# A nanobody against a Kribbella PD-(D/E)XK nuclease superfamily protein

A tryptophan, with its broad ring and hydrogen-bonding NH, was the most distinctive residue of this site. It sat in a helix of the target, a PD-(D/E)XK nuclease superfamily protein from Kribbella, of which the sequence may represent one domain.

Target: MNFGIAMSTLAGENPLALKLYLLTRTGNVDYDEAAAMVVAACELWPARAIAAASHAAEPDAEWTSPNHSTCDLIGLAAEGITPRVLLIDVKGC

Starting nanobody: QVQLQESGGGLEQAGDSLRLSCAASGLTSDSSSDGWFRQAPGKEREFVAYISSSGSYTYYTNSVKGRFTISRDNAKNTVYLQMNSLKPEDTAVYYCARADEDSHYDSEDYFPYWGQGTQVTVSS

Backbone model:
């Protein structure tokens, strides 16, 4: 039986644990732009929205469009974590 | 098995307000999340707003924050997008989308159910 599916259904809107998503830009990333983020969210689309809202150097579409970034479920957040960006990888020069 | 129908689109002037509705029919889940997306001519479809099945979590793309509000009426199985302070840049076909809580997605980025879209046109 798939543990990931069971974890997903437990973590839907359920406040016990949010899902952790890794978002990664797939195209060119200019300096001062974010290349990747780890986001706690209830589902994939909120994760993309939260990522886009957290950093303004790049257009929203870089995070909200699957043509410009991937969004992968990588685990569950600890109990009590609210929707937020947990890690951001900003490209420096 | 779920069908979504948008309504409420039209021609507006900048600064006006408009409310879109998305009525869901067919076999519905107790837990569904919904989104609004839009596509302007020659551009990619873009995310606009998201609402969780309970309505407790909402998220918006940055260009509409403070102007648009997504809401739901679960008794009517209907999701709304209230659009205030409309701008010409909001001109697009607006689509509603739905995912059931227990849906399986092989593609991480896919809502399985979409409406046919409703045109919103904002003139200056």
């Amino acid at each position: 039986m798939n543990f990931g599916i069971a974890m997903s259904t437990l973590a839907g809107e359920n406040p016990l644990a949010l899902k952790l998503y890794l978002l990664t830009r797939t195209g060119n990333v200019d300096y001062d732009e974010a290349a990747a983020m780890v986001v706690a969210a209830c589902e994939l689309w909120p994760a993309r929205a939260i990522a886009a809202a957290s950093h303004a150097a790049e257009p929203d579409a870089e995070w909200t469009s699957p043509n410009h970034s991937t969004c992968d479920l990588i685990g569950l957040a600890a109990e009590g974590i609210t929707p937020r960006v947990l890690l951001i990888d900003v490209k420096g020069c | 098995q779920v069908q979504l129908q948008e309504s409420g689109g039209g021609l507006e002037q900048a600064g006006d307000s408009l409310r879109l509705s998305c009525a869901a029919s067919g076999l519905t889940s107790d837990s569904s999340s919904d989104g609004w997306f839009r596509q302007a001519p020659g551009k990619e479809r873009e995310f606009v707003a998201y609402i969780s099945s309970s309505g407790s979590y909402t998220y918006y793309t940055n260009s509409v924050k403070g102007r648009f509000t997504i809401s739901r009426d679960n008794a009517k199985n209907t999701v709304y997008l209230q659009m205030n302070s409309l701008k010409p840049e909001d001109t697009a076909v607006y689509y509603c989308a739905r995912a059931d809580e227990d849906s399986h997605y092989d593609s991480e980025d896919y809502f399985p159910y979409w409406g046919q879209g409703t045109q919103v046109t904002v003139s200056s």

All structures and changes in binding described here were computed, and none was measured. Numbering runs sequentially along each chain and follows no antibody scheme.

At the start, the binder's F37 and F47 (framework) and F111 (CDR3) lay against that tryptophan, W45. The binder's CDR2 tyrosines, Y50, Y57 and Y59, covered the target's P46, A49, I50 and P83. Each step changed a pair of binder residues in the baseline, the best design up to that point, so neither mutation alone could take the credit or blame.

## CDR2 and CDR3 around the target's helix

Step 1 changed Y to E at position 50 and E to Q at position 101. Predicted binding was far weaker than the baseline's. Y50 had rested on the target's P46, while E101 in CDR3 only grazed its T9. No reliable pose emerged, but a carboxylate is probably a poor substitute for a ring against proline.

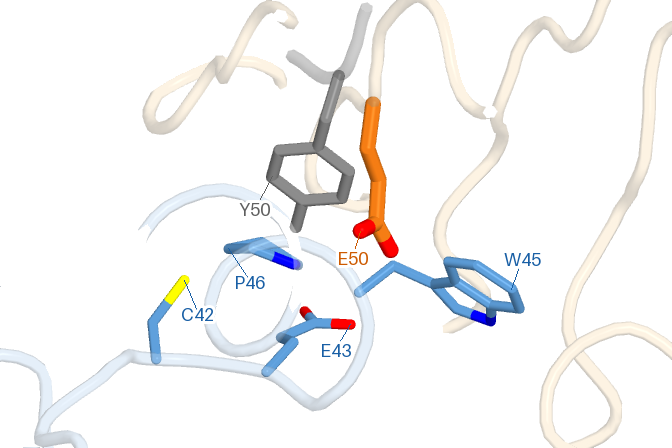
Y to E at position 50 near the target's E43, W45 and P46, with the old side chain gray, the new one orange and target residues blue. The close-ups each come from a single predicted structure, whose polar contacts are dashed; some don't hold up in repeat predictions, and the text doesn't count them.

In step 2, the binder bearing S to M at position 54 and Y to L at position 110 underperformed the baseline in the prediction. S54 in CDR2 had hydrogen-bonded to the target's E13, and Y110 had brushed its W45. Methionine lacks serine's hydroxyl, but without a dependable pose the cause stayed uncertain.

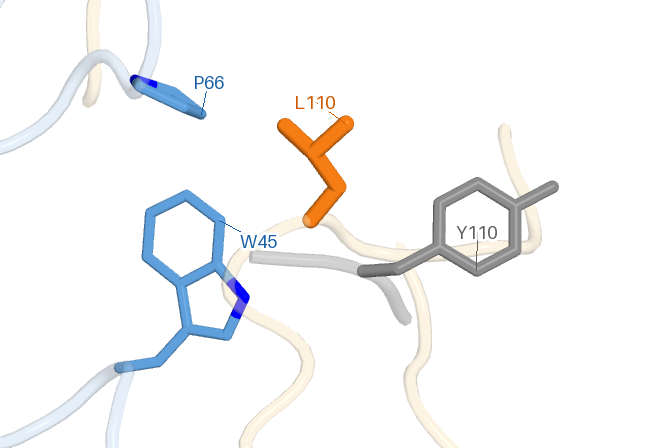
Y to L at position 110, with the target's W45 and P66.

Step 3 brought D to G at position 106 and F to P at position 111, both in CDR3. Modelled binding improved, and this became the baseline. D106 had lacked a steady contact, G106 skimmed the target's L44, and P111 lay on W45 as phenylalanine had. Glycine frees a backbone and proline restricts it, so the loop may have reshaped. The binder shifted: its Y50 gained a hydrogen bond to the target's E43 and contact with W45, and its Y57 reached C42, while its framework E44 lost bonds to S65 and N67.

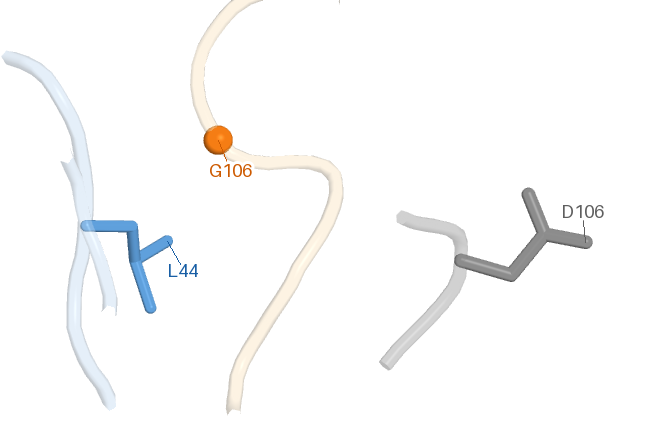
D to G at position 106, beside the target's L44.

Step 4 tested S to V at position 54 and Y to R at position 59. Computed binding fell far below the baseline's, and the variant could not be placed confidently. S54 no longer had a steady partner, but Y59 had covered the target's I50 and P83, nonpolar residues likely to suit a ring better than a charge.

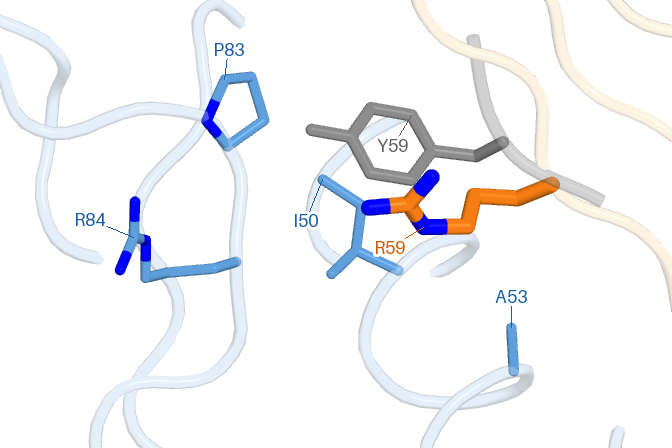
Y to R at position 59, with the target's I50, A53 and P83.

## CDR1 and CDR3 along the target's E43 to R48

In step 5, the binder with S to K at position 33 and D to N at position 109 was predicted to underperform the baseline. S33 in CDR1 had hydrogen-bonded to the target's E43 and W45. D109 had formed a salt bridge with the target's R48 and touched L44 and P66. With no trustworthy pose, either the longer lysine or the lost negative charge could have been responsible.

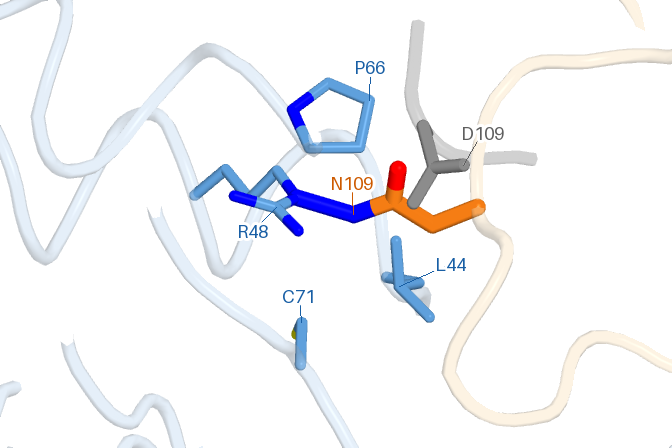
D to N at position 109, with the target's L44, R48 and P66.

With D to H at position 100 and P to Y at position 111, the step 6 binder was expected to bind far worse, and its pose was unresolved. D100 in CDR3 had only marginal contact with the target's E43, whereas P111 sat on W45. The shifted interface may have depended on proline's shape.

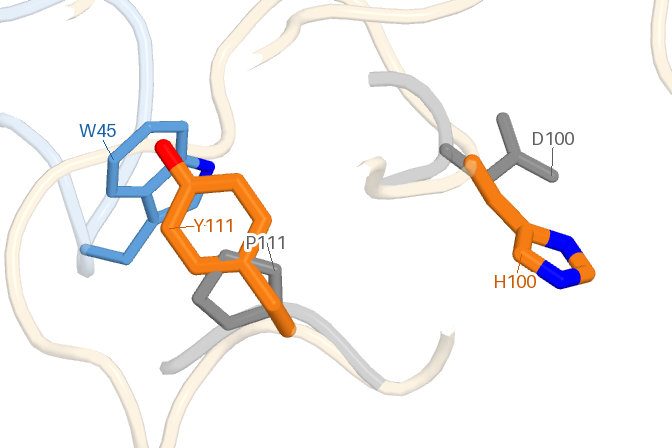
P to Y at position 111 and D to H at position 100, with the target's W45.

Step 7 assessed G to S at position 35 and P to A at position 111. Predicted binding was much weaker than the baseline's, with no convincing pose. G35 in CDR1 had just reached the target's W45. Serine might have crowded that ring, while alanine offered it less surface than proline.

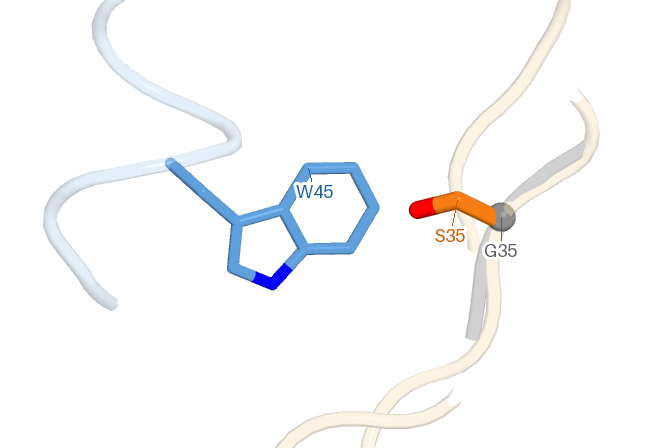
G to S at position 35, with the target's W45.

In step 8, the binder bearing D to N at position 109 and P to D at position 111 fell far short of the baseline in the prediction. No pose was credible. The mutations removed the charge facing the target's R48 and introduced one where proline had met W45, a likely cost beside a largely nonpolar ring.

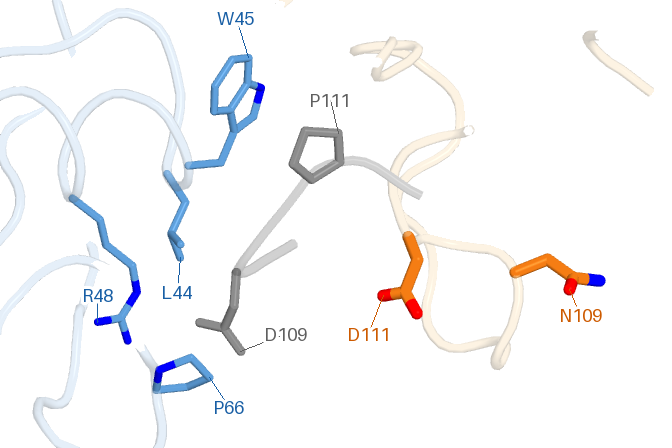
D to N at position 109 and P to D at position 111, with the target's L44, W45, R48 and P66.

With S to P at position 33 and D to G at position 109, the step 9 binder was modelled to bind worse. P33 lost serine's hydrogen bonds and scarcely reached the target's E43. G109 gave up the salt bridge, though its backbone bonded to the target's W45. The pose moved and the binder's Y50 lost its bond to E43, so the losses probably outweighed the gain.

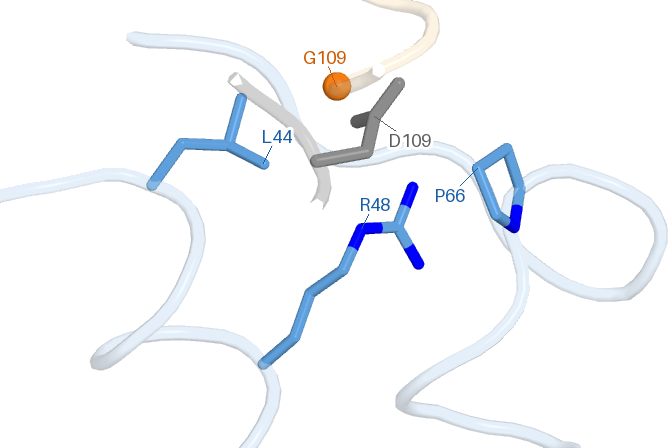
D to G at position 109, with the target's L44, R48 and P66.

Step 10 tested E to L at position 101 and D to W at position 109. Predicted binding was on par with the baseline, which was kept. L101 removed a negative charge close to the target's E43. W109 traded the salt bridge for packing against the target's R48 and T64, and the binder's Y57 gained a bond to the backbone of P15. The salt bridge thus seemed replaceable in this combination.

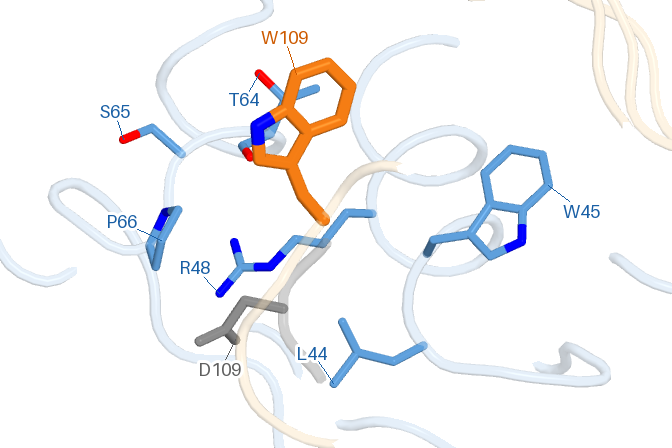
D to W at position 109, with the target's R48, T64 and P66.

## The CDR2 rings and the polar contacts

In step 11, the binder bearing S to R at position 33 and Y to F at position 59 underperformed the baseline computationally. R33 replaced serine's hydrogen bonds with a salt bridge to the target's E43. F59 lay on the target's P46, A49 and I50 instead of I50 and P83. The binder shifted and its Y50 lost the bond to E43, perhaps because the long arginine disturbed the fit.

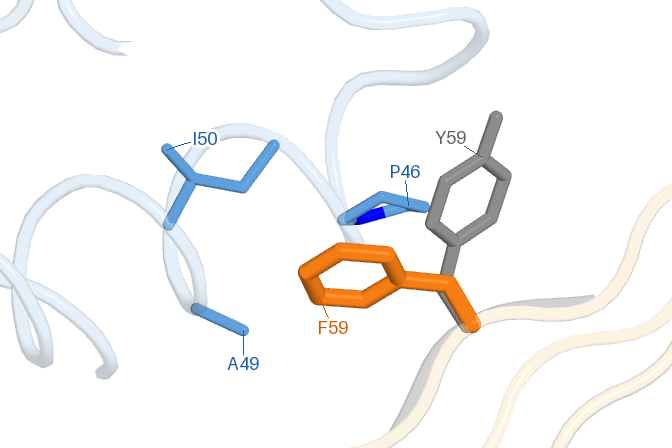
Y to F at position 59, with the target's P46, A49 and I50.

With Y to F at position 57 and Y to L at position 105, the step 12 binder was expected to bind less well. F57 kept the target's C42 but exchanged P83 for L16 and L18, while position 105 in CDR3 had no steady contact either way. In the altered pose the binder's F47 left the target's W45, which may explain the decline.

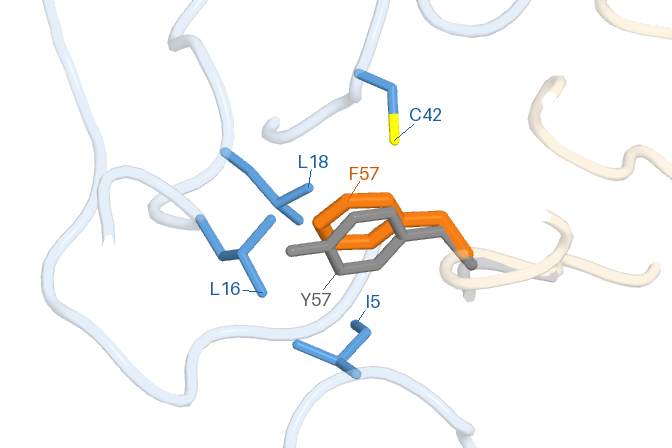
Y to F at position 57, with the target's L16, L18 and C42.

Step 13 assessed H to D at position 104 and D to N at position 109. Predicted binding was stronger, making this the baseline. N109 met the target's R48 through a hydrogen bond and packing in place of the salt bridge, and stayed on P66. Position 104 in CDR3 had no steady partner before or after, so the contacts did not clearly explain the gain. The result suggested that N109's partner mutations had been the trouble in steps 5 and 8.

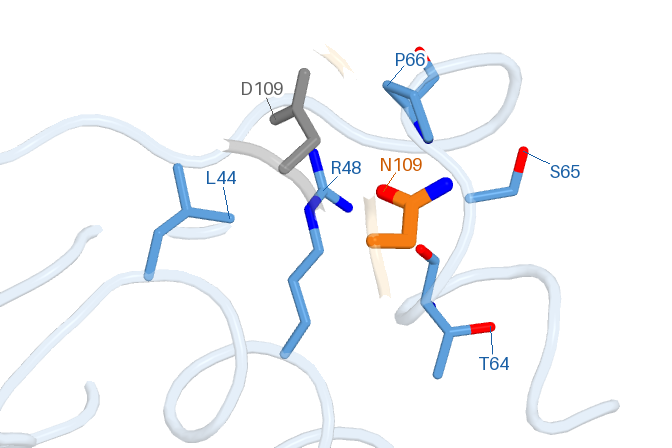
D to N at position 109, with the target's L44, R48 and P66.

In step 14, the binder bearing S to A at position 33 and Y to N at position 59 performed far below the baseline in the prediction. A33 lost serine's bonds to the target's E43 and W45. N59 touched the target's P46 and I50, but its small polar group was presumably a poor cover for them. The pose changed, again breaking the bond from the binder's Y50 to E43.

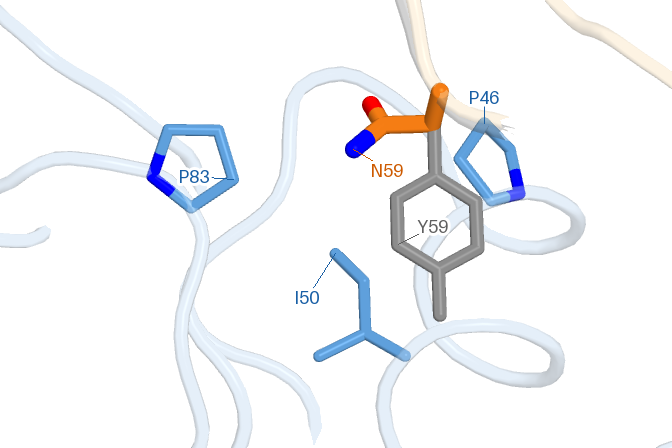
Y to N at position 59, with the target's P46, I50 and P83.

## The tryptophan pocket and the CDR3 loop

With G to A at position 35 and P to F at position 111, the step 15 binder was modelled to bind far worse and had no reliable pose. Both positions had bordered the target's W45. Phenylalanine had fitted in the starting design, so the shifted pose or the added methyl at position 35 may have left too little room.

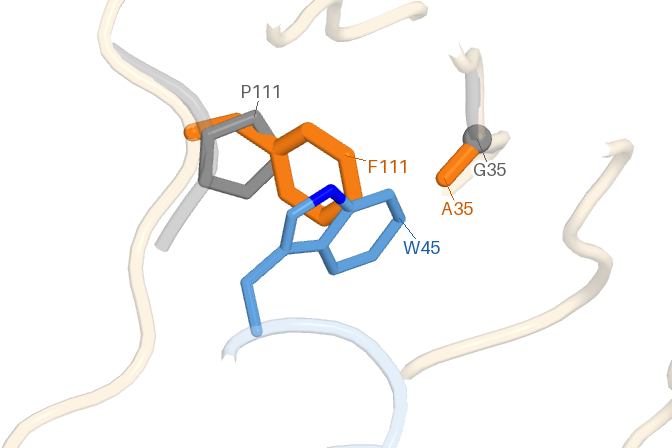
P to F at position 111 and G to A at position 35, with the target's W45.

Step 16 tested Y to F at position 59 and A to S at position 99. Computed binding was stronger, and the variant became the baseline. F59 left the target's P83 and covered A49, I50 and A53, a nonpolar surface suited to a plain ring. In CDR3, A99 had simply rested on the target's W45, whereas S99 hydrogen-bonded to both W45 and E43, apparently taking over the bond to W45 from the binder's S33. The binder's N62 also gained a bond to the backbone of the target's A53, and the backbone of its E101 one to K19. The contrast with step 11 cast suspicion on R33.

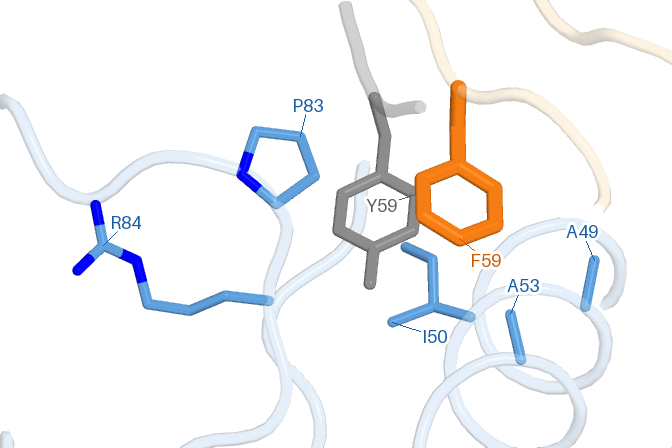
Y to F at position 59, with the target's A49, I50, A53 and P83.

In step 17, the binder bearing E to A at position 101 and S to T at position 107 was predicted to perform like the baseline, which stayed. A101 shed the like charge near the target's E43 but also lost the bond to K19, effects that may have cancelled. In CDR3, S107 had grazed the target's L44, while T107 lay on L73.

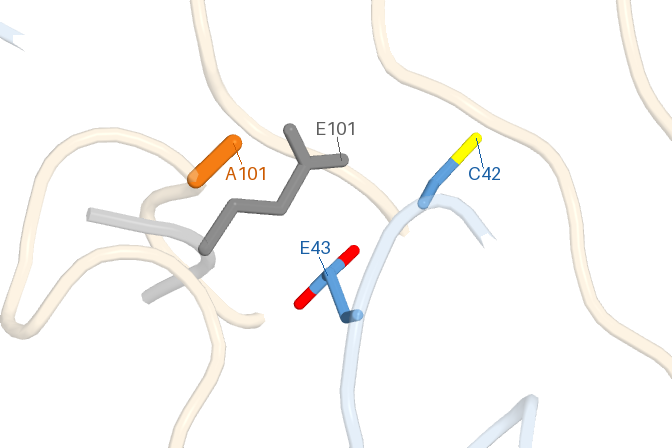
E to A at position 101, with the target's C42 and E43.

With S to Y at position 103 and P to D at position 112, the step 18 binder was expected to bind far worse. Neither CDR3 position held a steady contact before or after. Yet the binder moved, parting its Y50 from the target's C42 and its E101 from K19. An indirect effect on loop shape was one possible explanation.

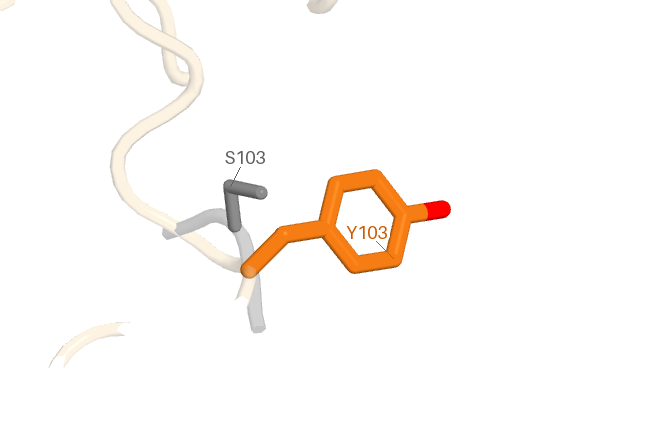
S to Y at position 103, with no target residue close enough to draw.

## The whole interface

The best design came from step 16 and carried the mutations of steps 3, 13 and 16. Its predicted binding was far better than that of the start, though the modelled interface was only moderately confident.

Final nanobody: QVQLQESGGGLEQAGDSLRLSCAASGLTSDSSSDGWFRQAPGKEREFVAYISSSGSYTFYTNSVKGRFTISRDNAKNTVYLQMNSLKPEDTAVYYCARSDEDSDYGSENYPPYWGQGTQVTVSS

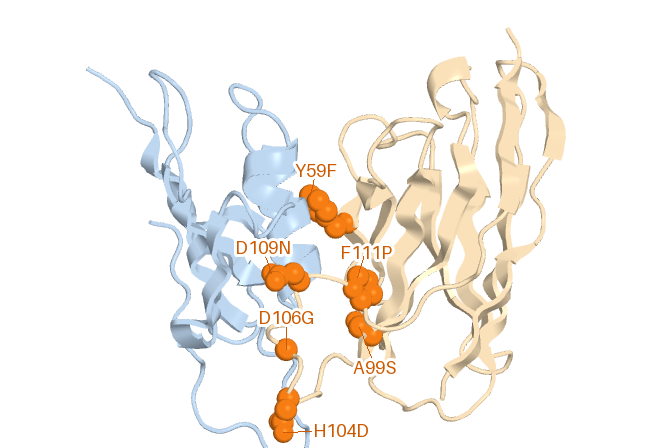
The final complex, with the target pale blue, the binder pale orange and side chains that differ from the start as orange spheres.

The predictions favored enclosing the target's W45 with the binder's aromatic F37, F47 and Y50 and its compact P111, with glycine kept at position 35. They favored hydroxyls facing the target's E43, supplied by S33, Y50 and S99. An aromatic ring at binder position 59 suited the target's A49, I50 and A53, and tyrosine at position 57 covered its L18, C42 and P83. Facing the target's R48, a neutral asparagine at position 109 served well, and a salt bridge appeared optional.

Although every mutation came paired, the predictions argued against replacing the binder's S33 or P111, enlarging G35, or putting an acid at position 50 or a charged or small polar side chain at position 59. They also favored caution with CDR3 residues that touched nothing, since changing them could still move the whole binder.